The target is the LexA repressor from Actinomycetota.

Target sequence: MAKKEGLTEKQSAFLKEIYRFISEKKYPPSIRELASISGFSSPRGASDHLNMLARKGYVQRNPSPRSLRLTEKAFWYLKVPNPFSDDNVMYLPLLGRIAAGKPVFAEENISEYVPVSKHIMGRAEGQFILKVRGDSMSGDHIVDGDMLIVKIQDTAENGDIIAALLNDEAVVKRFYRRSDGTVELISSNPLYEPIVVKDAIKIQGKVIAIYRSIY

Starting minibinder sequence: MRRRVRRVIRELERAGRDSPRARRIIRNFRREFERILDVENEEKKEKLLRDLLIQLRAFLRELRRAARRRRRR

A model of the two together, with the target as the first chain:
């Protein structure tokens, strides 16, 4: 059944299934999952429907797994709210690296934007995310793979966990200034020795939260 | 909390006295304890002490496990 501006009954039902999945799971479905929940005998049928919806402006996707997104046109057509609207979600830049002499938010430093709940994080202006590699901060309950929410600031107090540039490399350490003014960067893992800072330190920010997926 | 941390550090010193690696790690723990005592915010200091105590107890279990393995010979 062809419509002038709308979707066929089958296309509309398919779009509704996508919306229900995303609203419940909070991530987009794979092609195989869509085929299963929509009753297609193969992923090819589901993919063909997605291509049609994309041509009509209801969805966007790329070759990456689970890249499917609904457009505003889809939400308007279905008469439903966007479950990831700006009112409920903020986006924080995930930095792949932090280069000396460049703004933290320089495009070349940002690998992607990560959605986080406004209800959990509050206001996030002036924040970014670093992904943890290794176990040097395990004593502060920061483990490999964690995403650290970092508030941009150039100062720190004793006991703060900070992100800093050391030899053009981002490090995450506990900050300590001795009474004589000497700065130490402390791993929260006793197998690692303190770093005594001889030169000026470039503090990039203070770690204020940890985001971890448990699967 | 301070007293609990001191007590476990002393236990670690006894359990690890014959291992240069253990002595170095315990020294790093003691230095961290002293740094935490300099933290001005009392709420933050208390949290750091609790986290340190968890680490100290885990390491003490590790040392005691290693000692048991040596005695089985």
């Amino acid at each position: 059944m062809a419509k002038k501006e709308g979707l066929t009954e089958k296309q509309s039902a398919f779009l509704k299934e996508i919306y229900r999945f995303i609203s419940e799971k909070k991530y987009p479905p794979s092609i195989r999952e869509l085929a299963s929940i929509s009753g297609f005998s193969s992923p090819r049928g589901a993919s063909d429907h997605l291509n049609m919806l994309a041509r009509k402006g209801y969805v966007q996707r790329n070759p990456s797994p689970r890249s499917l997104r609904l457009t505003e046109k889809a939400f308007w057509y279905l008469k439903v709210p966007n479950p990831f609207s700006d009112d409920n979600v903020m986006y924080l830049p995930l930095l792949g690296r932090i280069a000396a002499g460049k703004p933290v938010f320089a495009e070349e430093n940002i690998s992607e934007y990560v959605p986080v709940s406004k209800h959990i994080m509050g206001r996030a202006e002036g924040q970014f995310i670093l992904k943890v590699r290794g176990d040097s901060m395990s004593g502060d309950h920061i483990v490999d793979g964690d995403m650290l929410i970092v508030k941009i600031q150039d100062t720190a107090e004793n006991g703060d966990i900070i992100a800093a540039l050391l030899n053009d490399e981002a490090v995450v350490k506990r900050f300590y200034r001795r009474s004589d003014g000497t700065v130490e960067l402390i791993s929260s893992n006793p197998l690692y020795e303190p770093i005594v800072v001889k030169d000026a330190i470039k503090i990039q920010g203070k770690v204020i939260a940890i985001y971890r997926s448990i699967y | 909390m301070r007293r609990r941390v001191r007590r476990v550090i002393r236990e670690l010193e006894r359990a690890g006295r014959d291992s240069p690696r253990a002595r170095r790690i315990i020294r790093n723990f003691r230095r961290e304890f002293e740094r935490i005592l300099d933290v001005e915010n009392e709420e933050k200091k208390e949290k750091l002490l609790r986290d340190l105590l968890i680490q100290l107890r885990a390491f003490l279990r590790e040392l005691r496990r290693a000692a048991r393995r040596r005695r089985r010979r």

None of these binders has been made or assayed, so every structure and binding outcome is a prediction.

## Variant 1: K44->E

The binder's K44, on helix 3, rests against the target's G159 and forms a salt bridge with its D160. With glutamate there, computed binding goes down, and the starting design remains the running best. The variant cannot be placed reliably on the target. A likely reason is that reversing the charge turns attraction to D160 into repulsion.

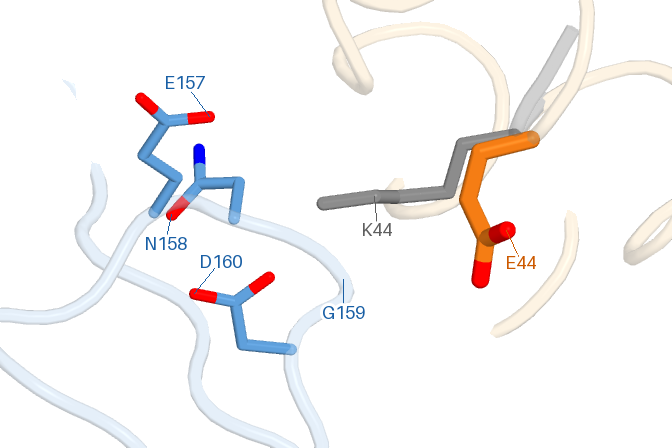
K44->E, with the old side chain in gray, the new one in orange, and target residues including G159 and D160 in blue. The close-ups each come from a single predicted structure, whose polar contacts are dashed; the text follows the consensus of the predictions, so the two can differ.

## Variant 2: N28->D/V39->I

On binder helix 2, N28 hydrogen-bonds to the target's E193 and P190 backbone, while the binder's loop residue V39 only grazes target N158 and G159. The pair comes out behind in the prediction, with no dependable binding geometry. Aspartate lacks asparagine's hydrogen-bond donor and would bring negative charge near E193, though a cost from V39->I cannot be excluded.

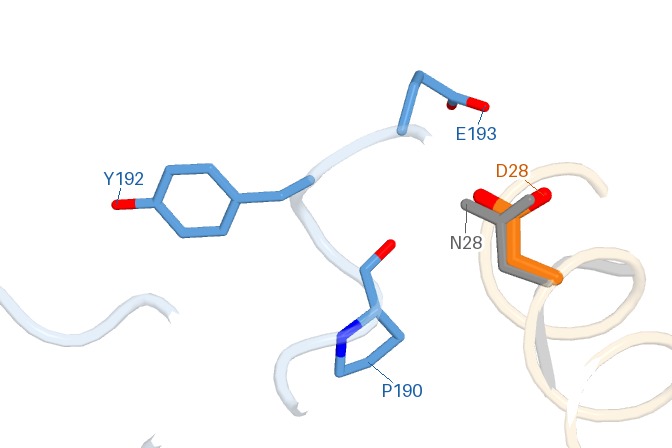
N28->D, overlaid on the earlier design's pose, beside target P190, Y192 and E193.

## Variant 3: R35->E

The binder's R35, on helix 2, lies across target Y176 and I186 and makes a salt bridge with target E184. This variant is expected to be a weaker binder than the running best. Its placement is uncertain, but a carboxylate would probably repel E184 and sit poorly against the two largely nonpolar side chains.

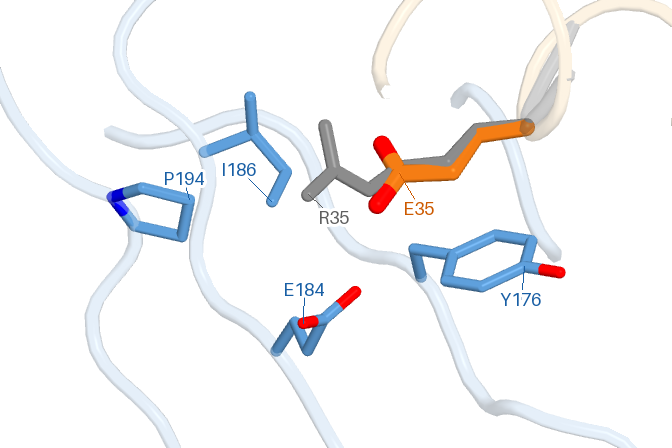
R35->E, superimposed on the earlier design's pose, near target Y176, E184 and I186.

## Variant 4: D38->N/K44->R

Binder D38 hydrogen-bonds to target Y176, and binder K44 pairs with target D160. The variant is predicted to bind more weakly, and no clear arrangement emerges. Asparagine may accept the tyrosine's hydrogen bond less well, or arginine may fit poorly where lysine did. Even conservative replacements can carry a cost.

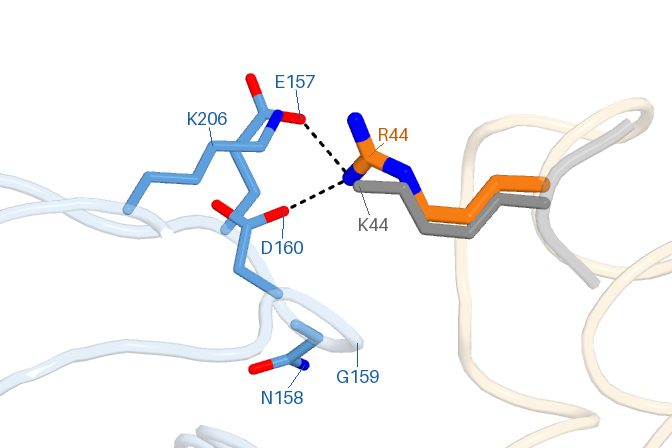
K44->R among target residues including G159, D160 and K206.

## Variant 5: R35->M/L48->W

Binder R35 contacts target Y176, I186 and E184, while L48, on binder helix 3, only skims target D140, G159 and R174. Computed binding goes up, making this the running best.

M35 now lies against the target's R174, Y176 and I186, and W48 against its G159 and R174. The salt bridges from binder positions 35 and 44 are gone, so better nonpolar contact plausibly outweighs their loss. This variant alone cannot divide the credit between the replacements.

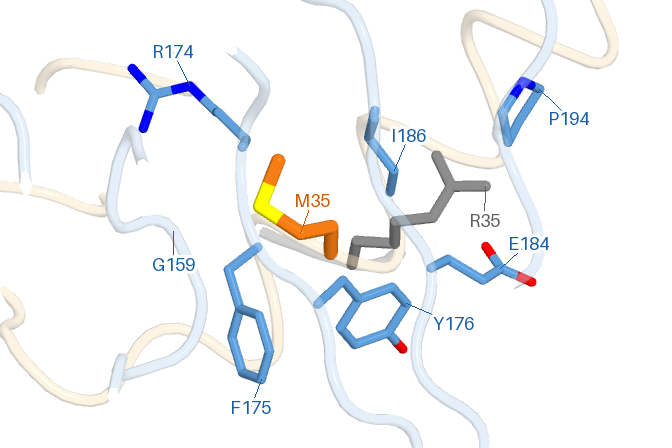
R35->M beside target R174, Y176, E184 and I186.

## Variant 6: D38->M/V39->Y

The binder's D38 touches and hydrogen-bonds to target Y176, and its V39 sits at the fringe of target N158 and G159. The variant falls far behind the running best in the prediction and has no trustworthy placement. Methionine cannot reproduce aspartate's hydrogen bond, and tyrosine may crowd the target's surface; either could be responsible.

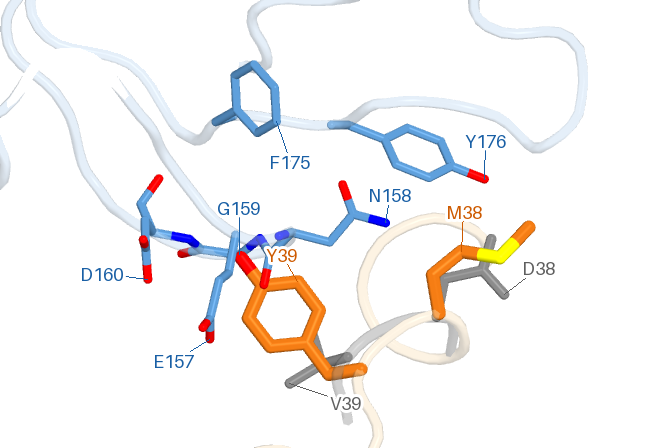
D38->M/V39->Y, overlaid on the earlier design's pose, near target N158, G159 and Y176.

## Variant 7: N28->Y

Binder N28 nestles against target P190 and E193, hydrogen-bonding to both. With tyrosine there, computed binding drops sharply, and the binding geometry becomes uncertain. As a single replacement, this shows that position 28 is sensitive in its own right. The large ring probably cannot fit where the small amide reaches the target's backbone.

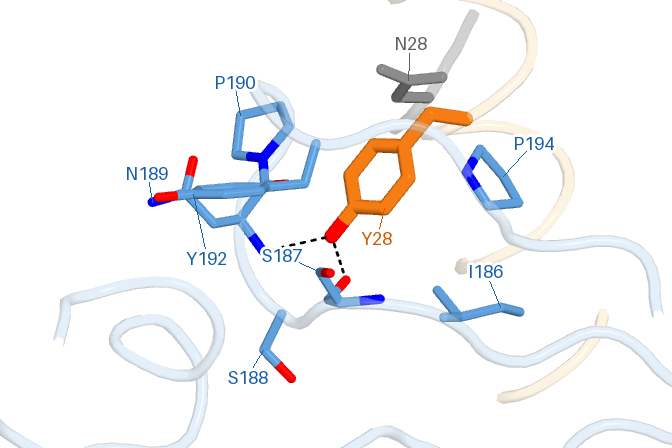
N28->Y against target residues including S188, P190 and Y192.

## Variant 8: I26->V/M35->R

The binder's I26 makes no lasting contact with the target, whereas its M35 covers target R174, Y176 and I186. In the prediction, this variant scores below the running best.

V26 also stays off the interface. R35 regains its salt bridge to target E184 but lacks methionine's contact with R174, and binder K44 pairs with target E157 and D160. Added salt bridges evidently do not guarantee improvement. Methionine probably suits this patch better, although V26 could affect the binder's own fold.

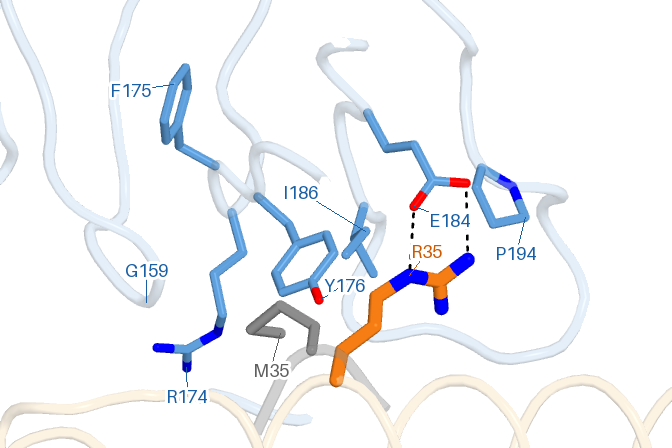
M35->R with target R174, Y176, E184 and I186.

## Variant 9: R31->N/W48->Q

R31, on binder helix 2, forms a salt bridge with target E184 and leans on target P194. Binder W48 touches target G159 and R174. The result is expected to be a weaker binder.

N31 scarcely reaches the target, while Q48 keeps contact with R174 and hydrogen-bonds to target Y176 and the G159 backbone. These new bonds apparently fail to make up for losing arginine's reach and charge, tryptophan's broad surface, or both.

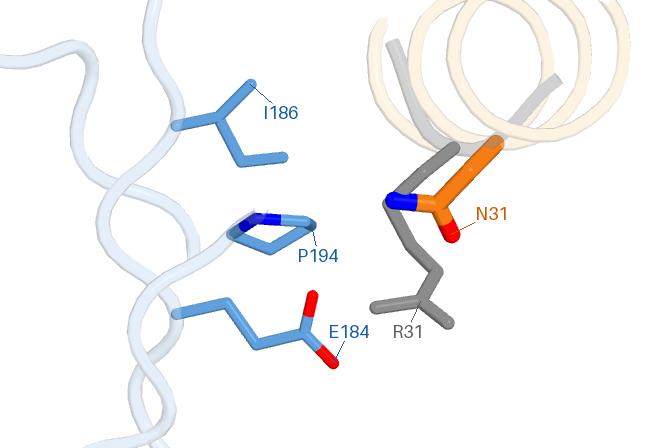
R31->N facing target E184, I186 and P194.

## Variant 10: R24->L/R31->K

The binder's R24 and R31 form salt bridges with the target's E193 and E184, respectively. Replacing both lowers computed binding and leaves the complex poorly defined. Leucine cannot pair with E193, and lysine keeps the positive charge but lacks arginine's flat, hydrogen-bonding tip. Either loss might explain the result.

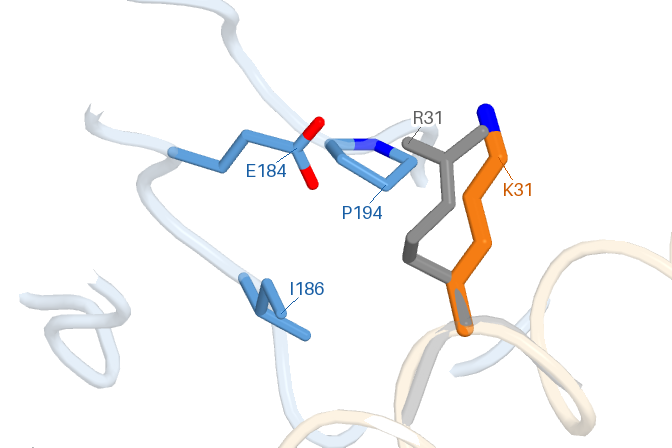
R31->K near target E184, I186 and P194.

## Variant 11: E40->R/W48->L

E40 lies in a binder loop with no persistent target contact, and binder W48 rests on target G159 and R174. This variant comes out ahead in the prediction and becomes the running best, carrying M35, R40 and the original L48.

L48 touches R174, and binder K44 recovers its salt bridge to target D160 and gains a hydrogen bond to the G159 backbone. The smaller leucine may give K44 room to settle. R40 makes no steady contact, so any contribution from it is not explained by the contacts.

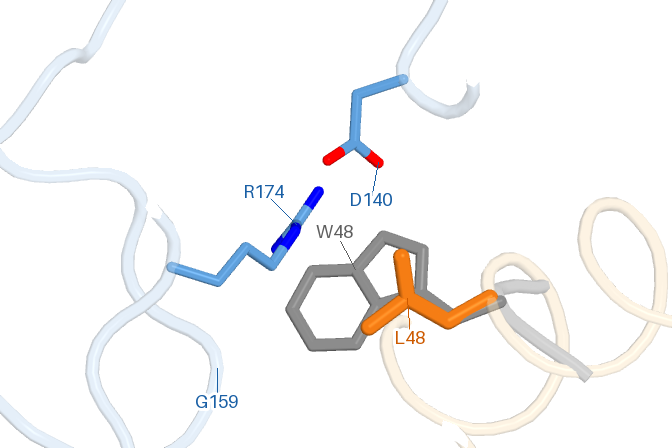
W48->L beside target D140, G159 and R174.

## Variant 12: M35->R/Q55->W

Binder M35 sits on target R174, Y176 and I186, while Q55, on binder helix 3, just brushes target G139, S188 and P190. The variant is predicted to bind much more weakly, with no reliable placement. Arginine at 35 again accompanies a setback, and the bulky tryptophan may deepen it by crowding the target's loop.

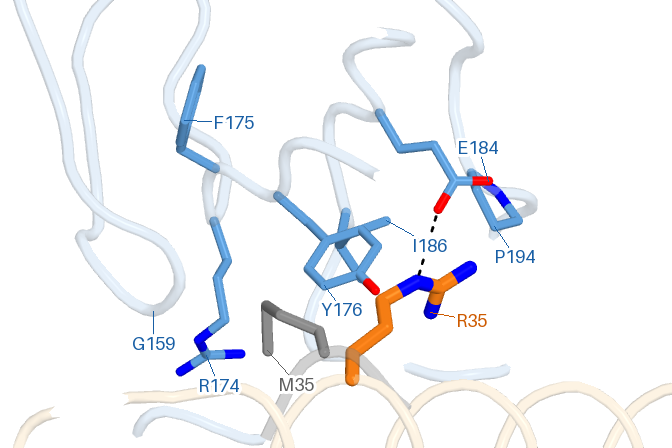
M35->R among target R174, Y176, E184 and I186.

## Variant 13: E32->M

The binder's E32, on helix 2, touches target I186. With methionine there, the variant comes out far ahead in the prediction and becomes the running best.

M32 lies along the target's S188, N189 and P190. Binder Q55 gains a hydrogen bond to the S188 backbone and binder R31 reaches target Y176, although binder N28 loses its hydrogen bond to target E193. The gain belongs to this one replacement. A flexible, uncharged side chain can probably fit against the loop without the cost of stripping water from a carboxylate.

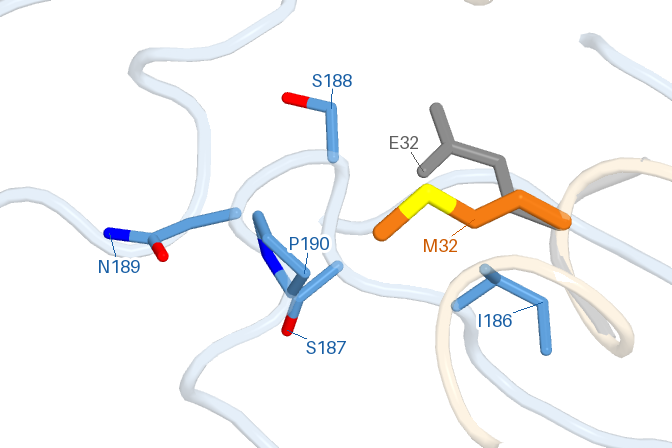
E32->M alongside target I186, S188, N189 and P190.

## Variant 14: N28->G/E34->F

Binder N28 now hydrogen-bonds to the backbone of target P190 and Y192. Binder E34 touches target Y176 and forms a salt bridge with target R178. Computed binding falls steeply, and no convincing complex emerges. Neither new residue can make those polar interactions, and glycine may also loosen the helix, so both could contribute.

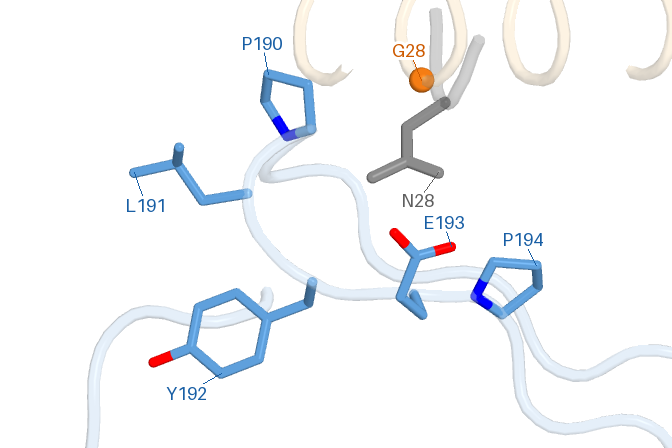
N28->G next to target P190, Y192 and E193.

## Variant 15: N28->L/F29->H

The binder's N28 and F29 both lie against target P190, with N28 also bonding to the loop's backbone. This variant is expected to be a much weaker binder, and its position on the target is unresolved. Leucine is close to asparagine in size but has no hydrogen-bonding side chain, which suggests that size alone is not enough. Histidine may also be too polar a partner for the proline ring.

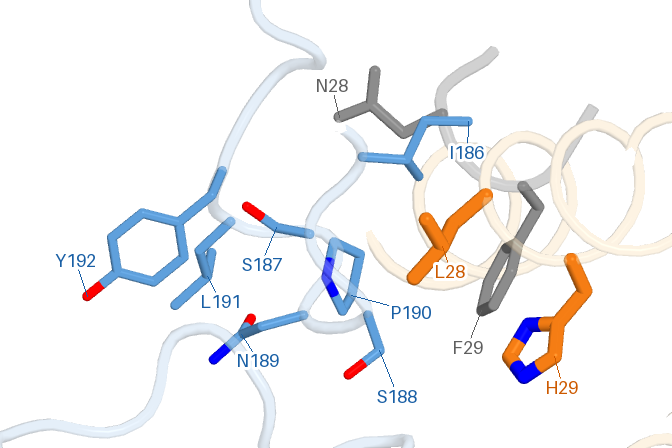
N28->L/F29->H beside target N189, P190, L191 and Y192.

## Variant 16: R31->W

Binder R31 contacts the target's Y176 and P194 and pairs with its E184, despite lying near the positive target R178. Tryptophan scores below the running best in the prediction. W31 touches target E184, P194 and V196, but loses the salt bridge and the Y176 contact. The added nonpolar surface seems insufficient compensation.

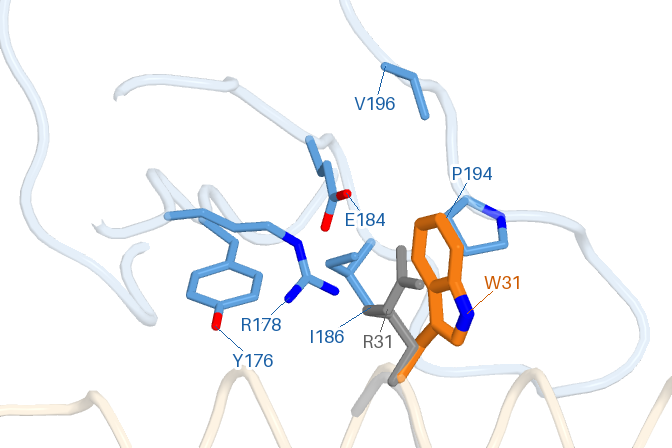
R31->W with target Y176, E184, P194 and V196.

## Variant 17: R31->Y/Q55->E

The binder's R31 spans target Y176, E184 and P194, and its Q55 hydrogen-bonds to the target's S188 backbone. The pair is predicted to bind more weakly. Y31 retains only P194, and E55 makes no lasting contact. A new salt bridge between binder R27 and target E193 apparently does not offset these losses, whose separate costs are unknown.

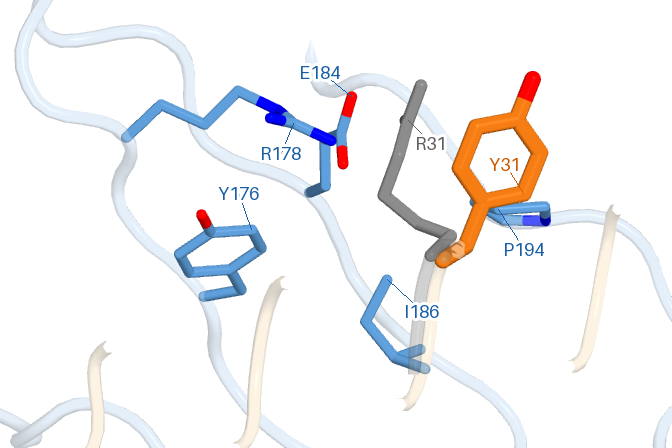
R31->Y near target Y176, E184 and P194.

## Variant 18: M35->R/K44->T

Binder M35 covers target R174, Y176 and I186, while binder K44 bonds to the target's G159 backbone and D160. Computed binding goes down. R35 pairs with target E184 but sits near the like charge of target R178 and gives up the R174 contact, while T44 no longer engages the target. Both changes plausibly hurt.

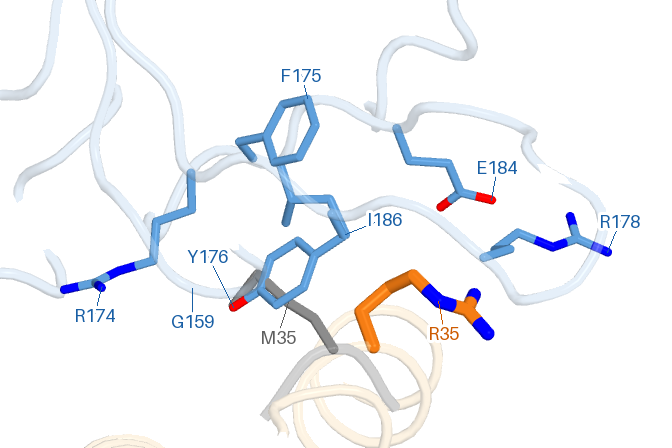
M35->R beside target R174, Y176, R178, E184 and I186.

## The final design

Variant 13 is the best overall and is predicted to bind far more tightly than the starting design. It differs from the start by E32->M/R35->M/E40->R, and its interface is modelled with confidence.

Final sequence: MRRRVRRVIRELERAGRDSPRARRIIRNFRRMFEMILDVRNEEKKEKLLRDLLIQLRAFLRELRRAARRRRRR

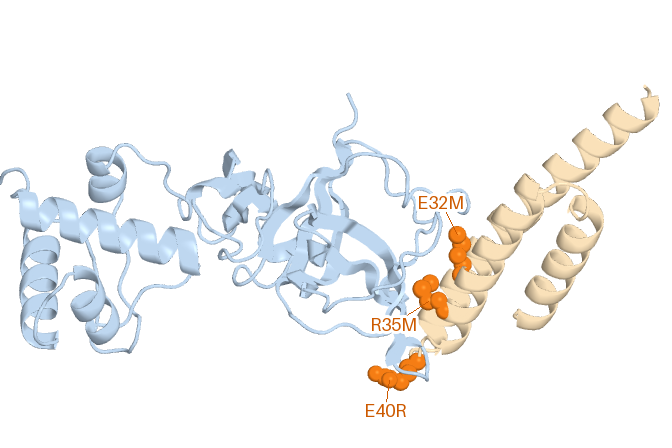
The final complex, with the target in pale blue, the binder in pale orange, and side chains that differ from the start as orange spheres.

## What this target wants from a binder

The predictions favor flexible, nonpolar side chains in the middle of binder helix 2: methionine at 32 against the target's S188 to P190 loop, and methionine at 35 across its R174, Y176 and I186. The evidence is cleanest for position 32, which was changed alone. Glutamate fares worse at either position, and every variant restoring arginine at 35 falls behind.

Around this core, the predictions favor specific polar partners. Binder position 28 needs a small amide that can donate hydrogen bonds to the target's backbone at P190 and Y192. Position 31 does best with arginine, which reaches target E184 while lying against Y176 and P194. Position 44 prefers lysine facing target D160. The binder's F29, E34, D38 and Q55 also look worth keeping, though each was changed only alongside another residue, and leucine suffices at 48.

The predictions argue against aromatic replacements at binder positions 28 and 31, against negative charge facing the target's D160, E184 or E193, and against trading a well-fitted nonpolar contact for an extra salt bridge.